Side-chain choices in an antibody Fv against a DUF1905 protein

The target was a DUF1905 domain-containing protein from Sulfolobaceae: MALSMPLVIPKRKIYRGHKGSYEFYVIYIPQDFNNLLPIPAFVSIIYNNETIKVGVKKPFKVGRVKYAVILPKELAPIWDKIMQENKEVILVLEPVST

The starting antibody Fv was: VH: QVQLQESGPGLVKPSETLSLTCTVSGFSVSRGNWHWVRQAPGKGLEWLGVILILGFTFYNTPFTSRLTISVDTSKNQFSLKLSSVTAADTAVYYCARSNYGGFDHWGQGTLVTVSS VL: EIVLTQSPDFQSVTPKEKVTITCRASQSVSTNLHWYQQKPDQSPKLLIKHASTLQSGIPSRFSGSGSGTDFTLTINSLEAEDAATYYCQQSYNNTQTFGQGTKLEIK

In silico complex, binder last:
């Protein structure tokens, strides 16, 4: 059984990136959490007193020390709205039970 | 098909605790955003609070010292406790769900009267 | 706290006419504003979410517009069944609020 606890990471922003014509949505994880990350994780976003379920994701390393989570493009209207508002969200990562 | 149903006593004595339960069917209570809203007779709607994943709660400011919202995942229910009630707490109480936006599902409401 | 002020408080209107109800927020709520219809002895029903998105199952005569502080609910070609009280609600902040309501009667 995993002994890791859910991580609750406040004050995160959502970014939109491009690789050629391919768009993706991403949320970065502060490096201070690197040793605590559940991989894979059940991911949720808390925005305006609501939980938005992202699903099971594998946080991945970006550059030397940063981790990030890719957000589902199916929810792009929500991500775009949060970005347009310039709002911060809470990122929640829970261990995936086996 | 998501359905919500309020239950609890319709009469509560002043200074006691009002306790209500919302039974959720057709959706897991652990995955939703669950609200309590009330409406005093002849008055408008008043948001009381919400419970999210992991037990995160947000309460309307006048109720922060008196209100507790909680989840019972084994019964697929969420509940409201409002302590130290007065006649001003007499209202129809609704449970509701939000799914990124407004309240898209509501219970039928239950009248709670605070009276000696 | 974000205060929502609806206008008018009450309106009596003729069937088949256009009705406009406004909601003004004391500070910007972006597009996080929703509209509800409530008939006597019934639960509220969501009409419009996110200022302008029509909820599934709601007649197309209902529409919404606005962003920031000024929002409008419009009912084109009013029908008798539209007699109700209408509320706006914001979900932008941690403390959500409702407008005071607009009672609509059909003449």
């Amino acid at each position: 059984m995993a002994l890791s606890m859910p991580l609750v990471i406040p004050k995160r922003k959502i970014y939109r990136g491009h690789k050629g014509s391919y768009e993706f949505y991403v949320i970065y994880i502060p490096q201070d959490f690197n040793n605590l990350l559940p991989i894979p994780a059940f991911v949720s976003i808390i925005y305006n007193n609501e939980t938005i379920k992202v699903g099971v994701k594998k946080p991945f390393k970006v550059g030397r020390v940063k981790y990030a989570v890719i957000l589902p493009k199916e929810l792009a209207p929500i991500w775009d709205k949060i970005m347009q508002e310039n709002k911060e969200v809470i990122l929640v990562l829970e261990p995936v039970s086996t | 098909q998501v359905q919500l149903q309020e239950s609890g006593p319709g009469l509560v004595k002043p200074s006691e605790t009002l306790s209500l339960t919302c039974t959720v069917s057709g959706f897991s209570v652990s995955r939703g955003n669950w609200h309590w809203v009330r409406q005093a007779p002849g008055k408008g709607l008043e948001w009381l609070g919400v419970i999210l994943i992991l037990g995160f709660t947000f309460y309307n400011t006048p109720f922060t010292s008196r209100l507790t919202i909680s989840v019972d995942t084994s019964k697929n229910q969420f509940s409201l406790k409002l302590s130290s009630v007065t006649a001003a707490d007499t209202a129809v109480y609704y449970c509701a769900r939000s799914n990124y936006g407004g309240f898209d599902h509501w219970g039928q409401g239950t009248l709670v009267t605070v009276s000696s | 706290e974000i205060v929502l002020t609806q206008s008018p408080d009450f309106q009596s209107v003729t069937p088949k006419e256009k009705v406009t109800i406004t909601c003004r927020a004391s500070q910007s709520v972006s597009t996080n504003l929703h509209w509800y219809q409530q008939k006597p002895d019934q639960s509220p029903k969501l009409l419009i979410k996110h200022a302008s998105t029509l909820q599934s199952g709601i007649p197309s005569r209902f529409s919404g517009s606005g962003s920031g502080t000024d929002f409008t609910l419009t009912i084109n070609s009013l029908e008798a069944e539209d007699a109700a009280t209408y509320y706006c609600q914001q979900s932008y902040n941690n403390t959500q609020t409702f407008g005071q309501g607009t009672k609509l009667e059909i003449k």

The site centered on target strand residues, including Ile46, Tyr47, Glu50, Thr51 and Val92, and the loop at Asn48 and Asn49. It extended to helical Ile78, Lys81 and Glu85, and to Lys87 in a loop. Numbering runs sequentially along each chain, without an antibody scheme.

All structures and binding changes here were computed, not measured. Each variant was made from, and compared with, the best design so far, called the incumbent.

Heavy-chain I53K put a lysine where isoleucine had rested against target Thr51 and Val92. In this variant, the predicted interaction with the target was greatly weakened. No reliable pose emerged, but a plausible reason is the cost of pressing a charge against nonpolar surface.

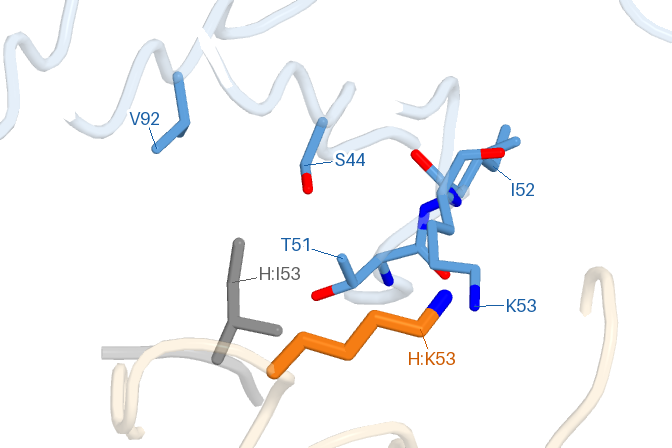
Heavy-chain I53K is overlaid on the incumbent's pose near target Thr51 and Val92, with the old side chain gray, the new one orange and target residues blue. In every panel, a dashed line is a polar contact in that particular model; the discussion ignores those that don't recur across predictions.

Light-chain N94W replaced an asparagine that had a backbone hydrogen bond with target Asn49. The variant was one to drop, predicted to bind far worse. Its placement was uncertain. A backbone bond can survive a change of side chain, so the trouble may have been fitting a bulky indole beside the target loop.

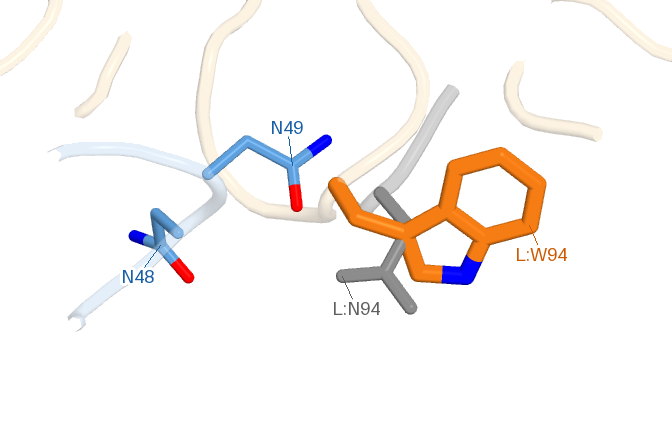
Light-chain N94W is overlaid on the incumbent's pose beside target Asn48 and Asn49.

Light-chain Y92P changed a tyrosine that lay against target Glu85 and Lys87 and shared a backbone hydrogen bond with Lys87. My read of the prediction was a probable loss in affinity. The complex could not be modelled with confidence. Proline lacks an amide hydrogen and restricts the backbone, either of which could have disturbed bonding along this loop.

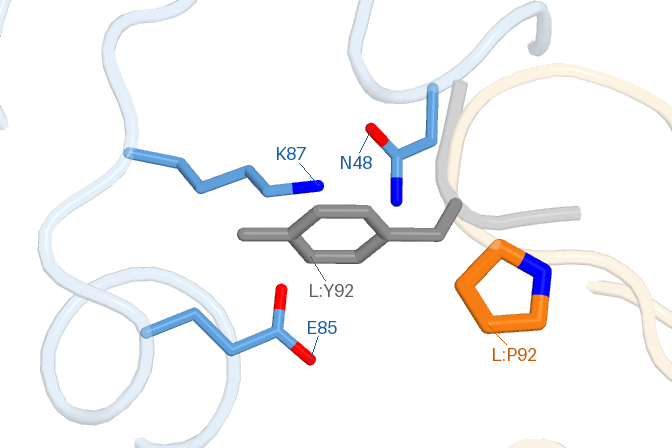
Light-chain Y92P is shown with target Asn48, Glu85 and Lys87.

Heavy-chain Y100G removed the ring of a residue that touched target Ile78 and made a backbone hydrogen bond with Glu50. When it was introduced into the incumbent, computed binding was sharply weakened. No dependable pose was found. Glycine presumably gave up the nonpolar contact and also loosened the loop facing Glu50.

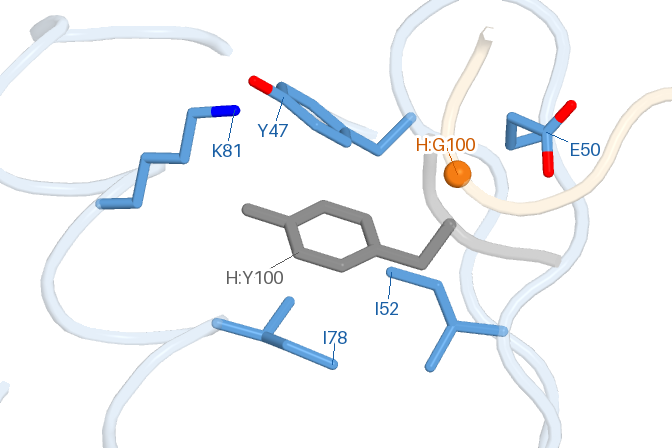
Heavy-chain Y100G is shown with target Tyr47, Glu50 and Ile78.

Heavy-chain L52F enlarged a leucine that sat against target Asn49 and Glu50. In this variant, the modelled interaction was much weaker, and the binding geometry was unresolved. Both side chains are hydrophobic, which suggests that size and shape mattered here.

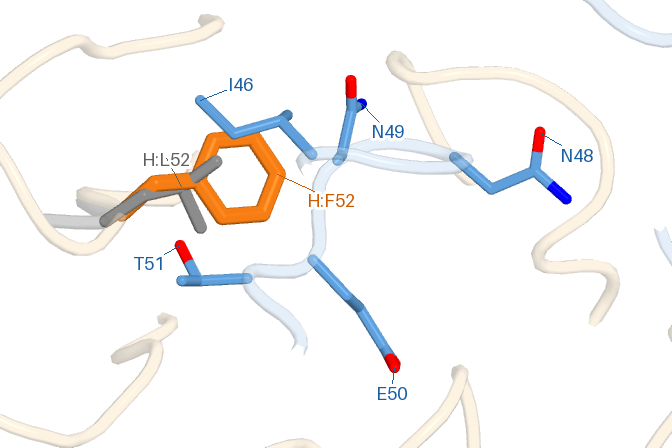
Heavy-chain L52F is overlaid on the incumbent's pose near target Ile46, Asn49 and Glu50.

Light-chain S91N exchanged a serine that only grazed target Asn48. This variant was a keeper, predicted to bind better, and it became the incumbent. Asn91 brushed both Asn48 and Glu50 of the target. A longer polar side chain may have suited this polar patch, though such faint contacts do not explain the gain.

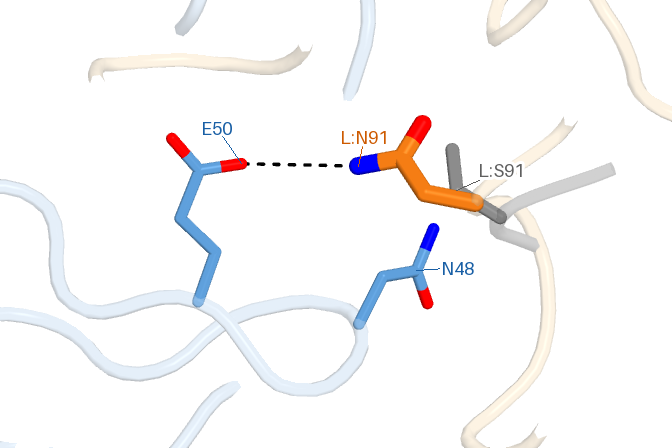
Light-chain S91N is shown with target Asn48 and Glu50.

Heavy-chain I53L shifted the branch point of the side chain touching target Thr51 and Val92. I read the computed result as a likely loss in affinity. Leu53 kept both partners and reached target Ile46, as did heavy-chain Leu52, but heavy-chain Arg31 lost a salt bridge with target Glu94. The added packing may have come with a shift that cost more elsewhere.

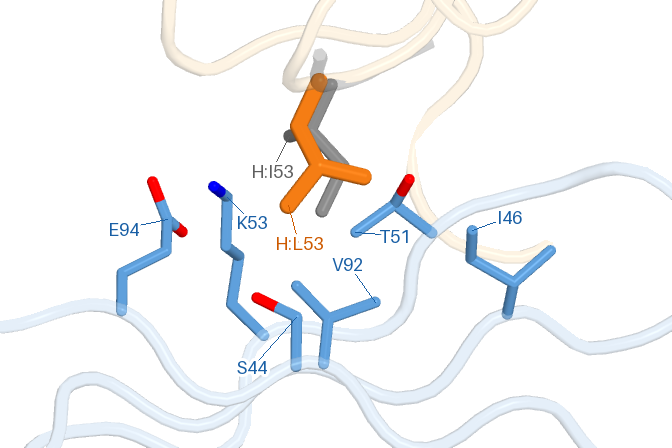
Heavy-chain I53L is shown with target Ile46, Thr51, Val92 and Glu94.

Heavy-chain I53K was tried again, now alongside light-chain Asn91, replacing the isoleucine on target Thr51 and Val92. When it entered this incumbent, predicted binding was severely weakened, again without a trustworthy pose. Taken with the leucine result, this suggested a preference for a nonpolar side chain branched close to the backbone.

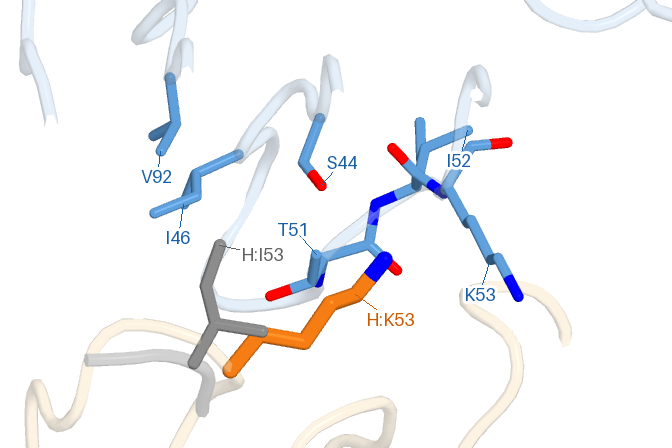
Heavy-chain I53K is overlaid on the incumbent's pose near target Ile46, Thr51 and Val92.

Heavy-chain G101K added a long, positive side chain where glycine had a backbone hydrogen bond with target Glu50. In this variant, the computed interaction was far weaker, and its contacts could not be assigned reliably. Lysine might seem a natural partner for glutamate, but the loop probably needed glycine's small size or backbone freedom to approach it.

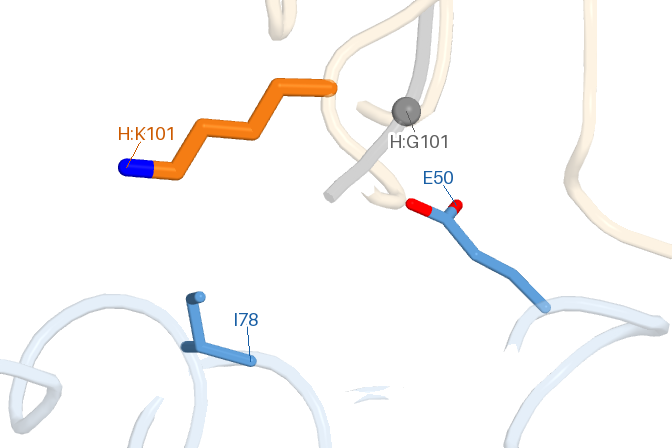
Heavy-chain G101K is overlaid on the incumbent's pose beside target Glu50 and Ile78.

Heavy-chain L52D put a carboxylate in place of the leucine against target Asn49 and Glu50. The variant was dropped, with much poorer predicted binding. It had no well-defined pose. Lost nonpolar packing and repulsion from Glu50 were both plausible causes.

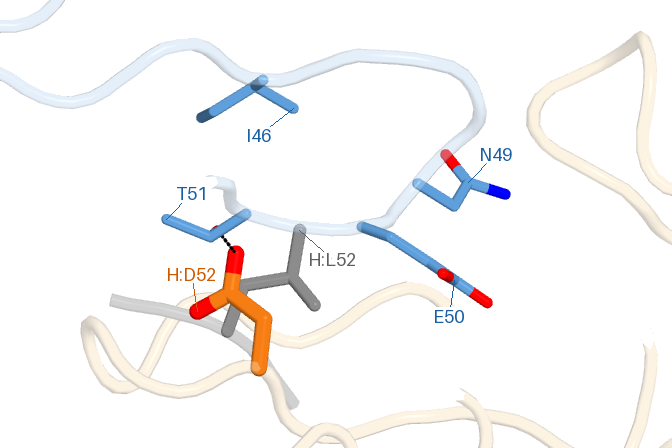
Heavy-chain L52D is shown with target Ile46, Asn49 and Glu50.

Heavy-chain L54I swapped the leucine on target Pro6 for its isomer. My reading of the model was that affinity probably fell. Ile54 still touched Pro6, and heavy-chain Leu52 gained contact with target Ile46, so the contacts left this loss unexplained.

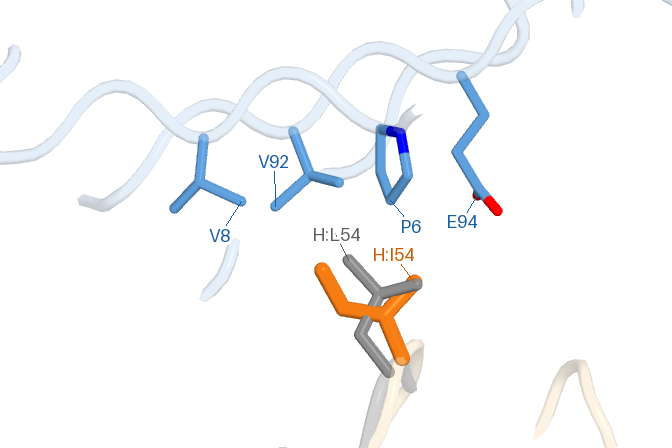
Heavy-chain L54I is shown with target Pro6, Val8 and Val92.

Light-chain Y92N replaced a tyrosine that, in this incumbent, leaned on target Lys87 and had backbone hydrogen bonds with Asn48 and Lys87. When it was introduced, predicted binding improved, and the mutation was carried forward with S91N. Asn92 lost the Asn48 bond but kept the backbone bond with Lys87 and added another hydrogen bond to that residue. In the heavy chain, Leu52 reached target Ile46, and Ile53 gained a backbone hydrogen bond with target Thr51. Unlike proline, asparagine likely preserved the loop's backbone geometry while offering a useful polar group.

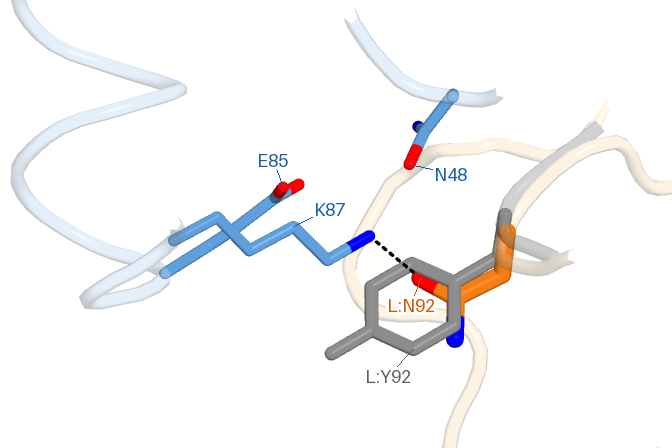
Light-chain Y92N is shown with target Asn48, Glu85 and Lys87.

Heavy-chain F56K substituted lysine for a phenylalanine lying against target Val8 and Ile46. In this variant, the predicted interaction was essentially preserved, and the incumbent stayed. Lys56 only skimmed target Ile46 and Ile90. The ring had apparently contributed little net benefit despite its contacts.

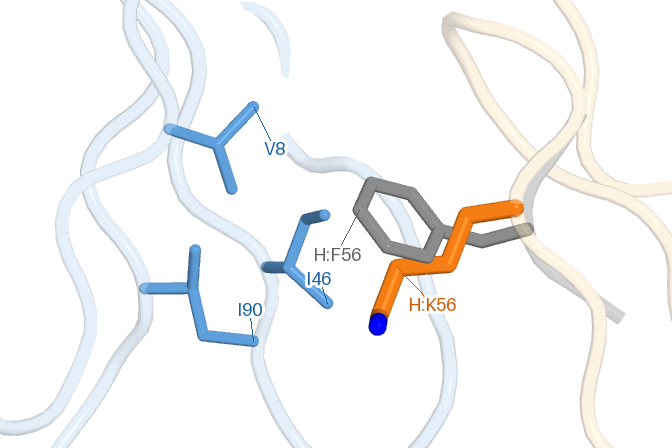
Heavy-chain F56K is shown with target Val8, Ile46 and Ile90.

Light-chain T31Q replaced a threonine that was hydrogen-bonded to target Lys81. This was a variant to discard, expected to bind worse. Gln31 found no lasting target contact, light-chain His50 lost its own bond to Lys81, and heavy-chain Leu52 came away from target Ile46. Glutamine can form hydrogen bonds too, but was perhaps too long for the arrangement around Lys81.

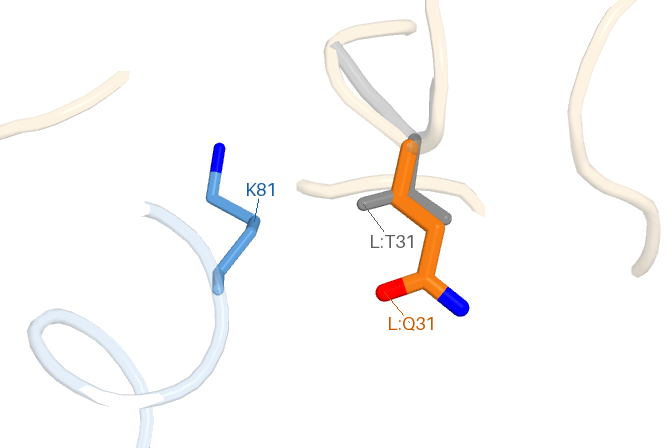
Light-chain T31Q is shown with target Lys81.

Heavy-chain F56I put a smaller, branched side chain in place of the ring on target Val8 and Ile46. My read of the prediction was a probable gain in affinity, and this variant became the incumbent. Ile56 touched those residues only lightly, and heavy-chain Ile53 lost its backbone bond with target Thr51, so the contacts did not account for the gain. Since lysine was also tolerated, the ring may have been an awkward fit.

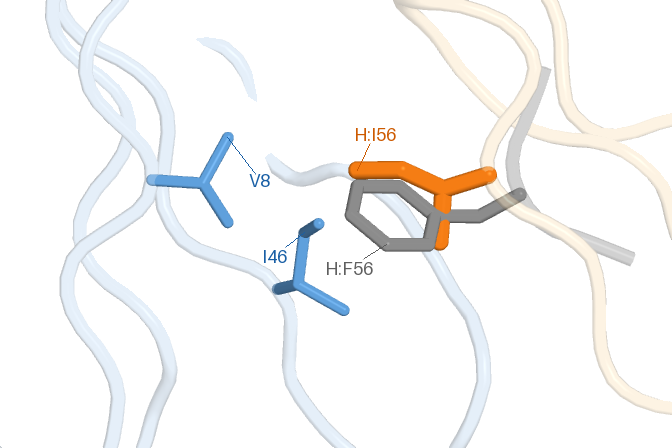
Heavy-chain F56I is shown with target Val8 and Ile46.

Light-chain N93G removed a side chain in marginal contact with target Asn48 and Asn49. When it was introduced into the incumbent, modelled binding was left essentially unchanged, and it was not kept. Gly93 formed a backbone hydrogen bond with Asn48, a benefit that greater loop flexibility may have offset.

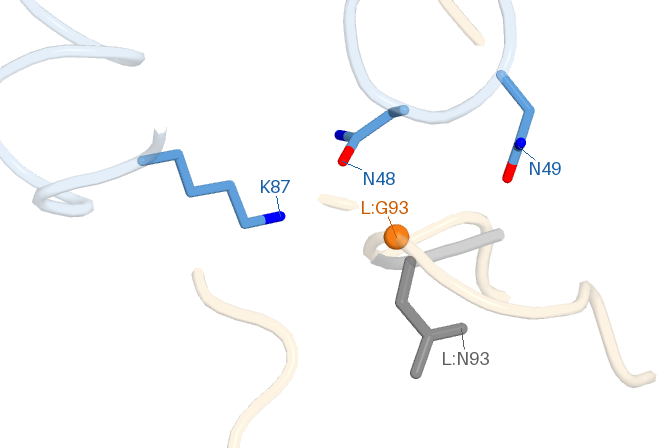
Light-chain N93G is shown with target Asn48, Asn49 and Lys87.

Heavy-chain L52N placed a neutral amide where leucine now contacted target Ile46, Asn49 and Glu50. In this variant, the predicted interaction was greatly weakened, with no credible pose. Charge alone was therefore unlikely to explain the aspartate result. Together with phenylalanine, these mutations pointed to a need for both leucine's shape and its nonpolar character.

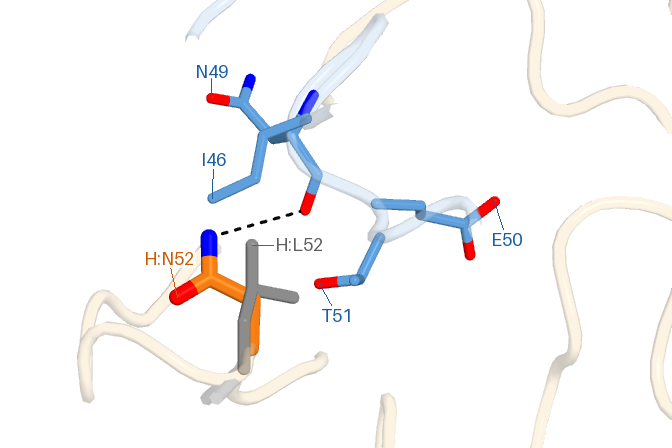
Heavy-chain L52N is shown with target Ile46, Asn49 and Glu50.

The best design carried light-chain S91N and Y92N and heavy-chain F56I. It was predicted to bind far better than the start, with a confidently modelled interface.

Its sequence was: VH: QVQLQESGPGLVKPSETLSLTCTVSGFSVSRGNWHWVRQAPGKGLEWLGVILILGITFYNTPFTSRLTISVDTSKNQFSLKLSSVTAADTAVYYCARSNYGGFDHWGQGTLVTVSS VL: EIVLTQSPDFQSVTPKEKVTITCRASQSVSTNLHWYQQKPDQSPKLLIKHASTLQSGIPSRFSGSGSGTDFTLTINSLEAEDAATYYCQQNNNNTQTFGQGTKLEIK

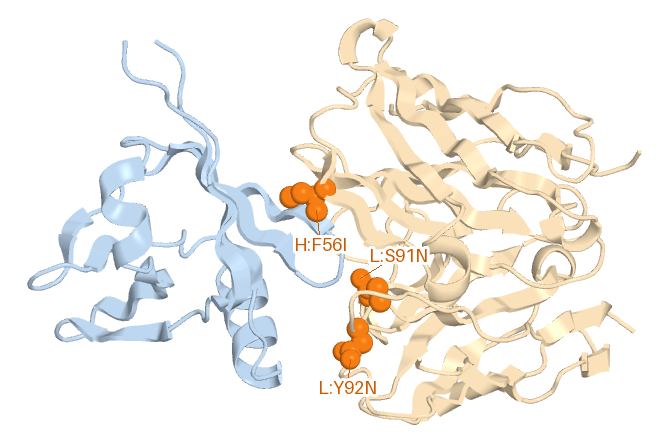
The whole final complex is shown with the target pale blue, the binder pale orange and the side chains that differ from the start as orange spheres.

For this target, the predictions favored closely fitted aliphatic side chains in the heavy chain: Leu52 against target Ile46, Asn49 and Glu50, Ile53 against Thr51 and Val92, and Leu54 against Pro6. They also favored heavy-chain Tyr100 against target Tyr47 and Ile78, and glycine at 101, both with backbone hydrogen bonds to target Glu50. Heavy-chain position 56 was more forgiving, with isoleucine the best of the residues tried.

In the light chain, the predictions favored compact polar residues: asparagines at 91, 92 and 94, bonding with target Asn48, Lys87 and Asn49 respectively, and threonine over glutamine at 31. They argued against proline at light-chain 92 and tryptophan at 94. In the heavy chain, they argued against aromatic or polar replacements at 52, lysine at 53 or 101, glycine at 100, and even exchanging leucine and isoleucine at 53 or 54.